# Editing a minibinder against a diatom CIA30 domain protein

The target is a NADH:ubiquinone oxidoreductase intermediate-associated protein 30 (CIA30) domain-containing protein from diatoms (Bacillariophyta), possibly represented here by just one domain. Its site combines a helical stretch, several strands and the surrounding loops.

Target sequence: MRTFTIMKRFLLILFLASSTWAFLPNKKSTAPTALASKERKPWDVFRFVSQSSKFVPSPFSSKALKQRVKPNDVLWKASSPSFKFAPLDDVVMGGASSSTFANGVWQGTVTDANNGGFIGIRNTPNFDWDLSACRGLELTLRRRKGPSVSRFKVGIRDSTDFNGLVWAASFDLPTATKKIRIPFDKLTPTKFATVVSGVELNRSNVVGLQLIYSKFEYGGELNPKFTLGDVDLEILEIRAY

Starting binder, 71 residues: SEEELQFQLDLFKDRQAEYLQNTPIGQKIAKKAAGKSDNEFYILALEELAKNNPGVDKNLIKALIALIKKE

In silico complex, binder last:
Amino acid sequence: MRTFTIMKRFLLILFLASSTWAFLPNKKSTAPTALASKERKPWDVFRFVSQSSKFVPSPFSSKALKQRVKPNDVLWKASSPSFKFAPLDDVVMGGASSSTFANGVWQGTVTDANNGGFIGIRNTPNFDWDLSACRGLELTLRRRKGPSVSRFKVGIRDSTDFNGLVWAASFDLPTATKKIRIPFDKLTPTKFATVVSGVELNRSNVVGLQLIYSKFEYGGELNPKFTLGDVDLEILEIRAY
Amino acid sequence: SEEELQFQLDLFKDRQAEYLQNTPIGQKIAKKAAGKSDNEFYILALEELAKNNPGVDKNLIKALIALIKKE
Repeated sequence: MRTFTIMKRFLLILFLASSTWAFLPNKKSTAPTALASKERKPWDVFRFVSQSSKFVPSPFSSKALKQRVKPNDVLWKASSPSFKFAPLDDVVMGGASSSTFANGVWQGTVTDANNGGFIGIRNTPNFDWDLSACRGLELTLRRRKGPSVSRFKVGIRDSTDFNGLVWAASFDLPTATKKIRIPFDKLTPTKFATVVSGVELNRSNVVGLQLIYSKFEYGGELNPKFTLGDVDLEILEIRAY
Repeated sequence: SEEELQFQLDLFKDRQAEYLQNTPIGQKIAKKAAGKSDNEFYILALEELAKNNPGVDKNLIKALIALIKKE
């Protein structure tokens, strides 16, 4: 029953937003202006709700069991995935970038249309890792196309709060397979586009993991190795160390 | 319903951390709300959504803001 109630809310939000959009007075044929005619693309409200609903807890979801992680434990493996990654793209406020995650491969297109500029993936559902015995995460990643080097961000979360801290680090990927180590003591805590100080990562309560490809680094700094266009990133394995 | 309204608010909140870090409009909101509460960030983000997306139901946005102010 609560699953059907959540679906009704989901469908209701889609219906209301779609109906409102469908009634916009925009049917007239007009000549282009003398100025650049790159018009704002319509907001893809269906994709926004679809992506977001994967990250809002269901009342029927079990709370994740704490997993005690030892150094060198495999946390995720493309051949035998223990959780799912799902897209979290810039559509949330009207951006037009899009991506998918399937069979260990994150594919997408980043555009700056509608003041966007990022694609992302995040775990779903939440897990609950005790990483207090570990020094960091090791990601085995493969880029198959695009610029010779691109800079990505990894983020982990130690709270289920919607606006909890994201502990983040940037790393560079060539168009090749690369193994990346992210030490916990090199993570930068962030909240709402600002760097936070005076906090410590709770390594015993890691509940989220995300990858972002974005025009921005942290604290408003631009990503110097960012290019609009296609992204193709395979995640082979995620391991603690 | 207030339950339906809270669900819509939860959908909106879940995505704002990434949006604020990763877009020019998000950086603008973060500057306006610097040193202020999380709820002030959400109110500013809802106002910006309504401003930039004319098809959004403005009565819904007002209701969501009112709900935040009860928190």

Every structure and outcome here comes from computation, with no laboratory measurement behind it. Each mutant carries two edits and is compared with the current lead, the best design so far, which at first is the starting binder.

## 1. R15Q and F41V

What happens with R15Q in the binder's first helix and F41V in its third? The modelled interface improves greatly, and this mutant becomes the current lead.

R15 hydrogen-bonds to target S52 and the backbone of D89. Q15 bonds to target Q51 instead, while still resting against L88 and V92. V41, like the phenylalanine it replaces, touches target F192. A neutral amide may suit this partly nonpolar spot better than a long, charged side chain, though either edit could account for the gain.

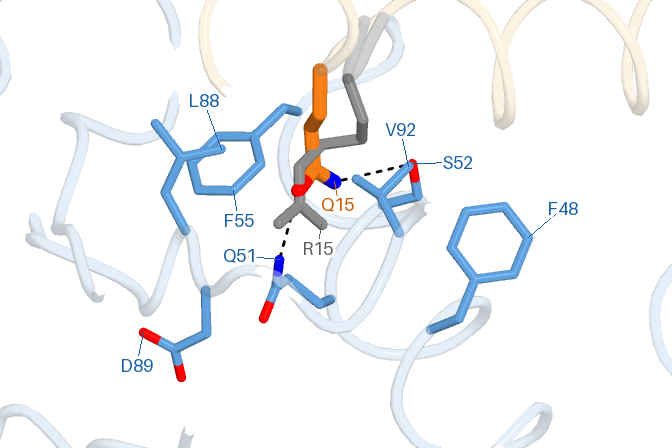
R15Q near target Q51, S52, L88 and V92, with the old side chain gray, the new one orange and target residues blue. Dashes in these pictures mark polar contacts in a single prediction; a bond that most other predictions lack is treated as absent in the text.

## 2. E3D and E4R

Does binding respond to E3D and E4R, at the start of the first helix? The calculation finds little difference, and the current lead stays.

Both glutamates only graze target R9. D3 has no consistent partner and R4 just brushes target S18, so even a charge reversal seems to matter little at this fringe.

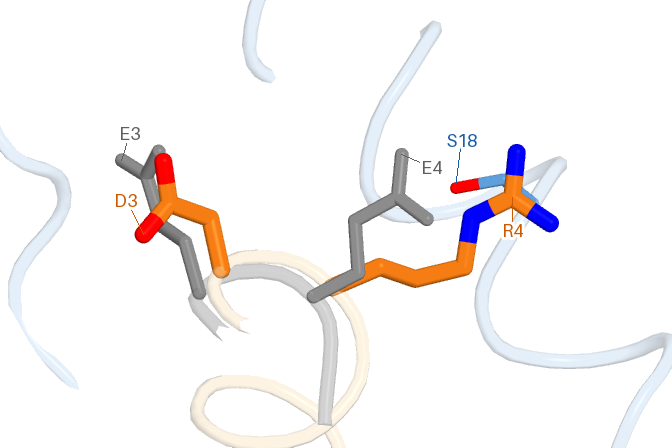
E4R and E3D with target S18, the old binder overlaid on the new pose.

## 3. A17Y and N22M

How does the first helix take A17Y and N22M? The pair is predicted to weaken binding sharply and is dropped.

Binder A17 touches only target F192, whereas Y17 also reaches N163, V166 and K191. M22 keeps N22's packing against target F118 and S214 and bonds to S214 through its backbone, but it cannot make the amide's hydrogen bonds to K153 and S214. Losing those bonds, crowding at position 17, or both could outweigh the added contact.

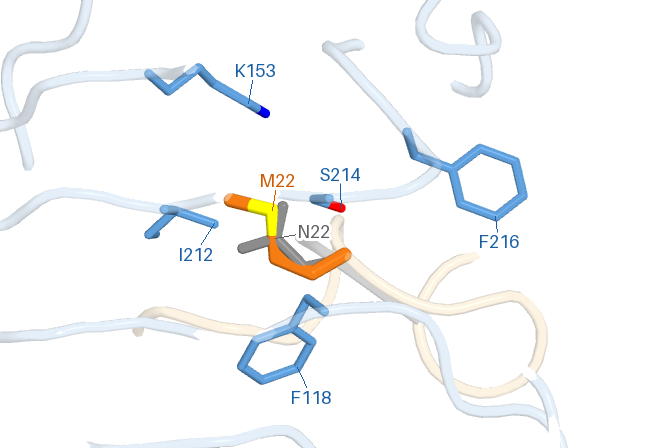
N22M among target F118, K153, I212, S214 and F216.

## 4. Y19F and L49I

What follows from Y19F in the first helix and L49I in the third? Predicted binding is essentially unchanged, so neither edit is kept.

Y19 lies against target V92, M93 and F118, while F19, lacking the hydroxyl, retains only M93. I49 covers target W43 and M93 just as leucine does. Preserving nonpolar contact with M93 may be enough here.

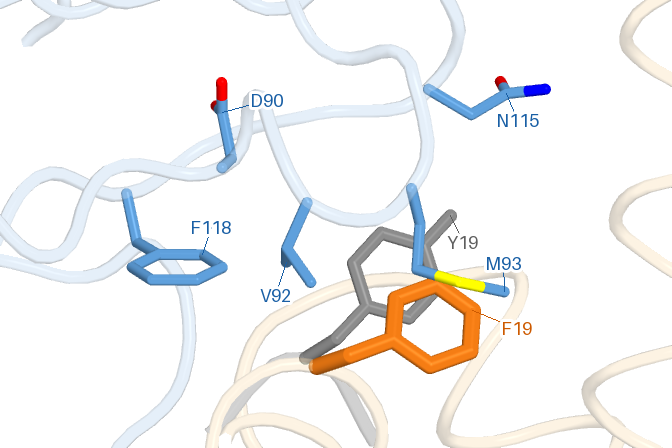
Y19F beside target V92, M93, N115 and F118.

## 5. F12K and D57I

What do F12K in the first helix and D57I in a loop do? The modelled interface deteriorates severely, and the current lead stands.

F12 rests on target M93, but K12 contacts V92 instead. Position 57, previously without a stable partner, now meets target A17. The whole binder shifts, and its D10 and D14 lose their packing on target F162. A charge is plausibly a poor substitute for a ring beside methionine, although D57I may contribute.

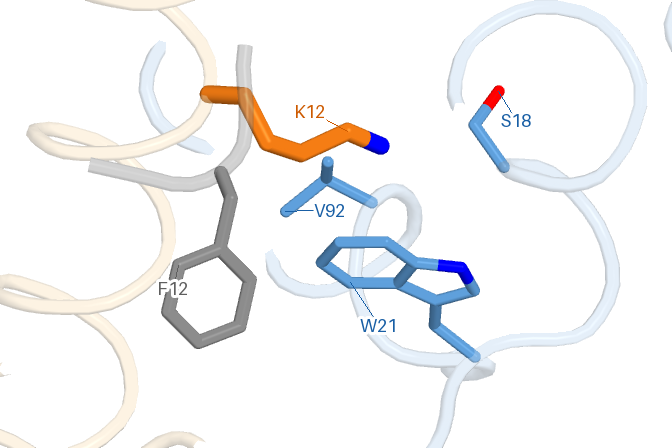
F12K with target S18, W21 and V92, the old binder overlaid on the new pose.

## 6. L11A and I25L

How does the binder fare with L11A in the first helix and I25L in the second? This mutant is predicted to strengthen binding and becomes the current lead.

L11 packs against target S52 and S53, with a backbone hydrogen bond to S52, whereas A11 touches F48. Position 25 stays on target N115. Elsewhere, binder F12 gains target V92 and binder Y19 gains N115, though binder E18 loses its salt bridge to R122. A smaller residue at 11 may let the helix settle differently, but its effect cannot be separated from that of I25L.

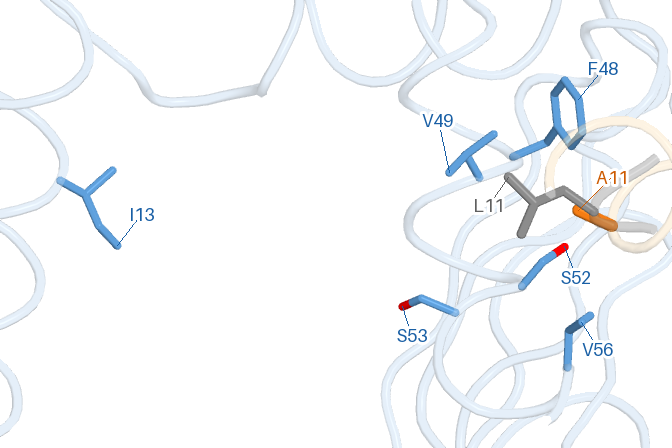
L11A near target F48, V49, S52, S53 and V56.

## 7. K32E and L67E

Do K32E in the second helix and L67E in the fourth make a difference? The modelled interface holds about level, and the edits are set aside.

Neither position makes lasting contact with the target before or after, which probably explains why the glutamates are tolerated. Some hydrogen bonds rearrange elsewhere, to no net effect.

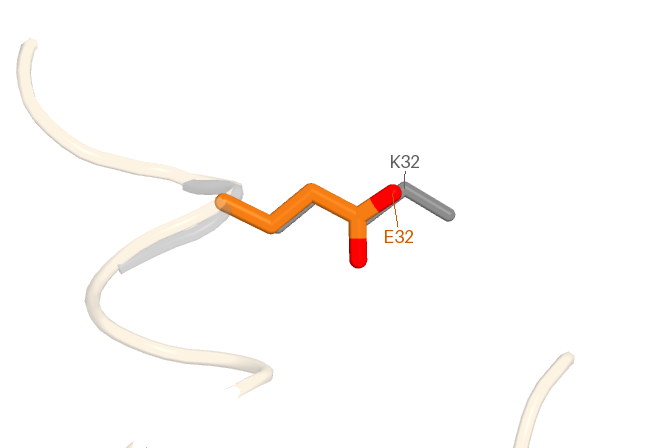
K32E with no target residue close enough to draw, the old binder overlaid on the new pose.

## 8. Q8L and Q21E

What comes of Q8L and Q21E, both in the first helix? The calculation has no real preference, leaving the current lead in place.

Q8 skims target F48, and L8 only skims F48 and V49. At position 21, a hydrogen bond to the backbone of target E217 gives way to one with the backbone of A193, apparently an even trade.

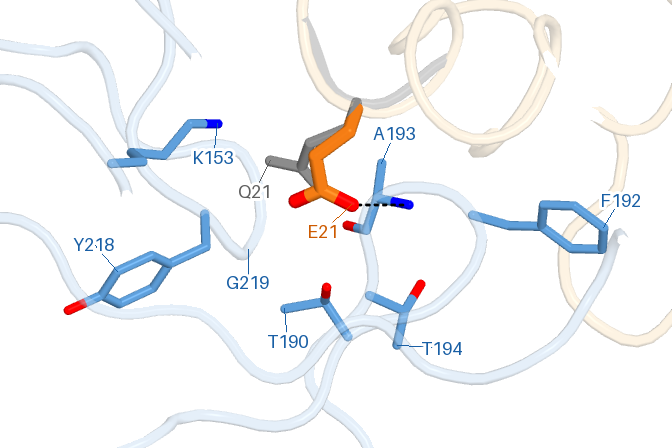
Q21E near target K153, F192, A193 and Y218.

## 9. F7S and D10N

How do F7S and D10N affect the first helix's fit? Predicted binding hardly moves, and the pair is not carried forward.

F7 lies on target S53 and V56, while the small, polar S7 touches target F10 instead. N10 keeps the aspartate's contact with target F162. Neither the ring at 7 nor the charge at 10 appears essential.

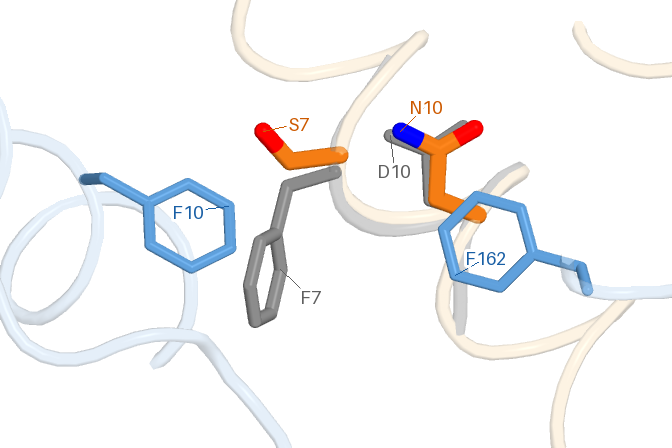
F7S and D10N with target F10 and F162, the old binder overlaid on the new pose.

## 10. F12R and L25N

What is the effect of F12R in the first helix with L25N in the second? The mutant is strongly disfavored by the calculation and is discarded.

F12 covers target V92 and M93, whereas R12 leaves both and scarcely reaches F48. N25 keeps target N115 and adds F23. The binder moves, and its Q15 loses the hydrogen bond to target Q51. The resemblance to F12K suggests that this nonpolar patch suits a ring better than a positive charge, though each mutant carries another edit.

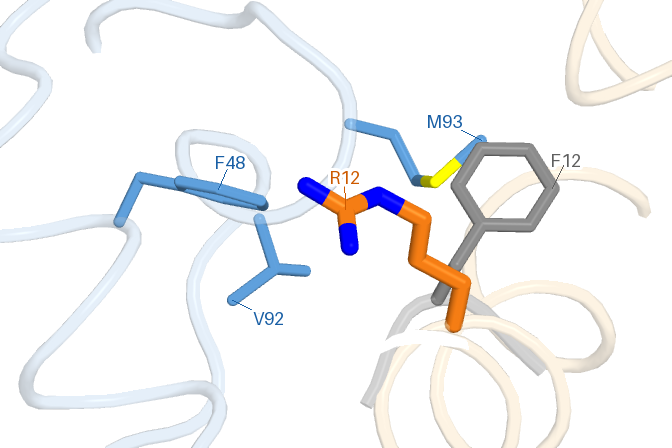
F12R beside target F48, V92 and M93.

## 11. Q21M and L49V

Where do Q21M in the first helix and L49V in the third leave the design? The modelled interface is about as good as before, so the current lead remains.

M21 exchanges a hydrogen bond to the backbone of target E217 for packing on T190, F192, A193 and Y218. The binder's V49 still meets target W43 and M93. Position 21 seems to accept varied chemistry, and position 49 several branched nonpolar side chains.

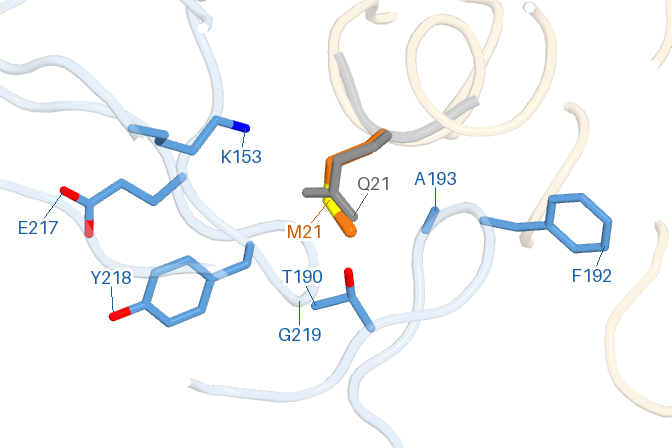
Q21M near target T190, F192, A193, E217 and Y218.

## 12. A11H and A17W

What happens when the first helix receives A11H and A17W? These edits are predicted to impair binding and are not kept.

H11 extends alanine's contact with target F48 to V49, S52, S53 and V56. Binder A17 lies at the edge of target F162 and F192, while W17 presses against L165, V166, T190, K191 and F192 and bonds to the backbone of G164. Binder Q15 loses its bond to target S52. The extra bulk at either position may keep the helix from seating well.

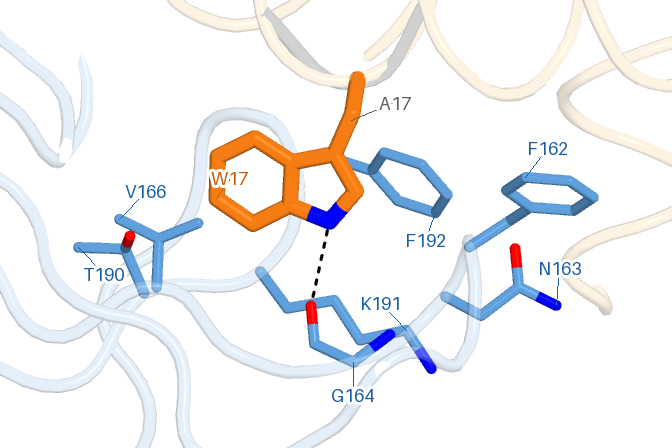
A17W with target G164, V166, K191 and F192, the old binder overlaid on the new pose.

## 13. L20M and N22W

How do L20M and N22W play out near the end of the first helix? The modelled interface deteriorates markedly, and the current lead is retained.

M20 keeps leucine's contact with target F192. W22 spreads over target F118, K153, I212, S214 and F216 through Y218, but loses all of N22's hydrogen bonds to K153 and S214. Together with N22M, this suggests that broader packing cannot replace a well-placed amide, although neither edit is tested alone.

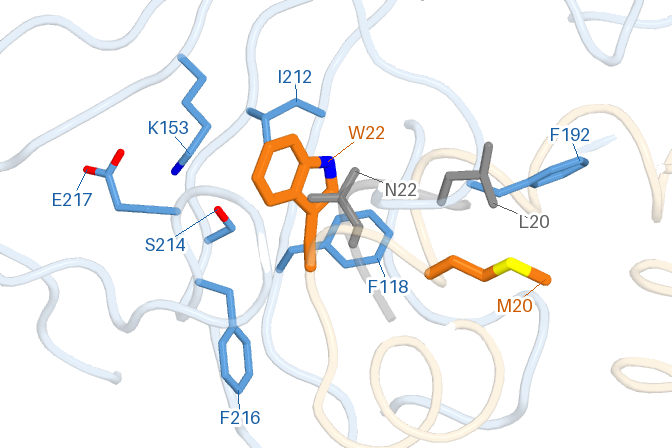
N22W and L20M with target F118, K153, F192, S214 and F216.

## 14. D10I and Q15N

What do D10I and Q15N bring to the first helix? They are predicted to weaken binding greatly and are dropped.

I10 still touches target F162. N15, one methylene shorter than glutamine, loses the hydrogen bonds to target Q51 and S52 and keeps only its contact with V92. The binder shifts, and its Y19 parts from target V92 and N115. Insufficient reach at 15 is a plausible cause, but the nonpolar residue at 10 may share responsibility.

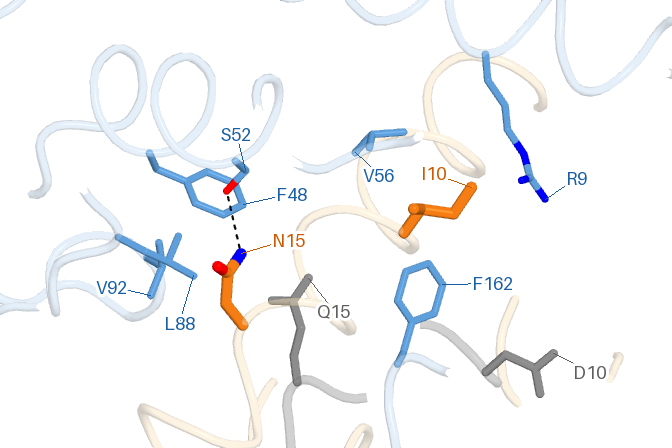
Q15N and D10I with target S52, L88, V92 and F162.

## 15. A17E and L20H

How does the target respond to A17E and L20H in the binder's first helix? The calculation rates them about even with the current lead, which stays.

Where alanine makes only glancing contact, E17 lies against target K191 and bonds to the backbone of F192. H20 meets target F192 as leucine does. Position 17 can therefore hold more than alanine, and a flexible glutamate may fit more easily than an aromatic ring.

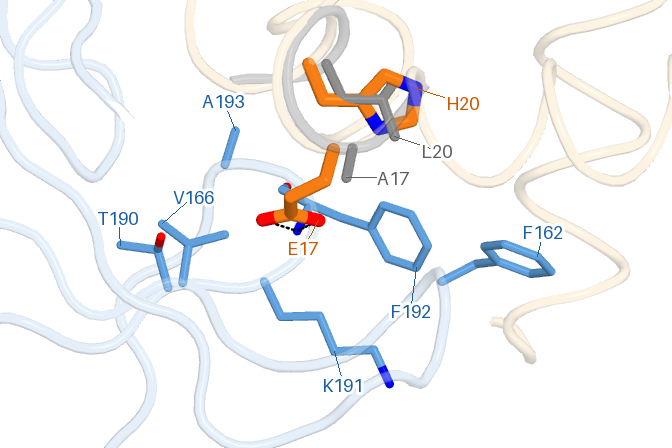
A17E and L20H near target F162, K191, F192 and A193.

## What this target wants

The best design carries R15Q, F41V, L11A and I25L, and its confidently modelled interface is far better than the starting one.

Final sequence: SEEELQFQLDAFKDQQAEYLQNTPLGQKIAKKAAGKSDNEVYILALEELAKNNPGVDKNLIKALIALIKKE

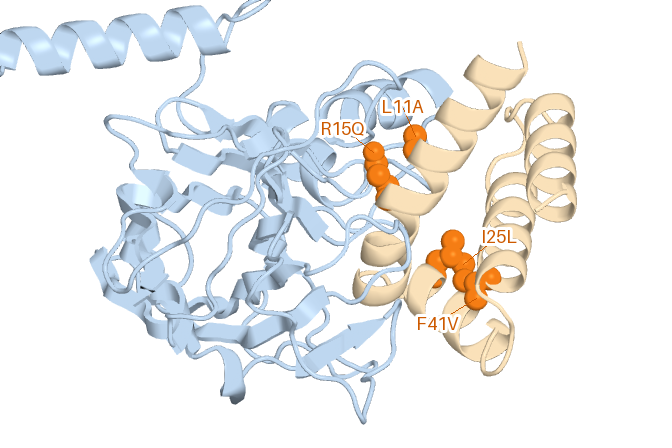
The whole final complex, with the target pale blue, the binder pale orange and side chains that differ from the start as orange spheres.

The binder's first helix carries most of the interface. The predictions favor a nonpolar ring at binder position 12 against target V92 and M93, glutamine at 15 to reach Q51 and S52, and asparagine at 22 to hydrogen-bond with K153 and S214. Alanine at 11, leucine at 25 and valine at 41 belong to the favored pairs. Since all edits come in pairs, these individual preferences remain inferences.

Binder D14 and D38 form modelled salt bridges with target R122 and K191, but neither is varied. Binder position 19 accepts tyrosine or phenylalanine against M93, position 49 takes leucine, isoleucine or valine against W43 and M93, and positions 7, 8 and 21 appear permissive.

The predictions argue against a positive charge at binder position 12, a shorter amide at 15, bulky nonpolar replacements at 22 and, less clearly, rings at 11 or 17. They favor side chains of suitable length and polarity over those that simply touch more of the target.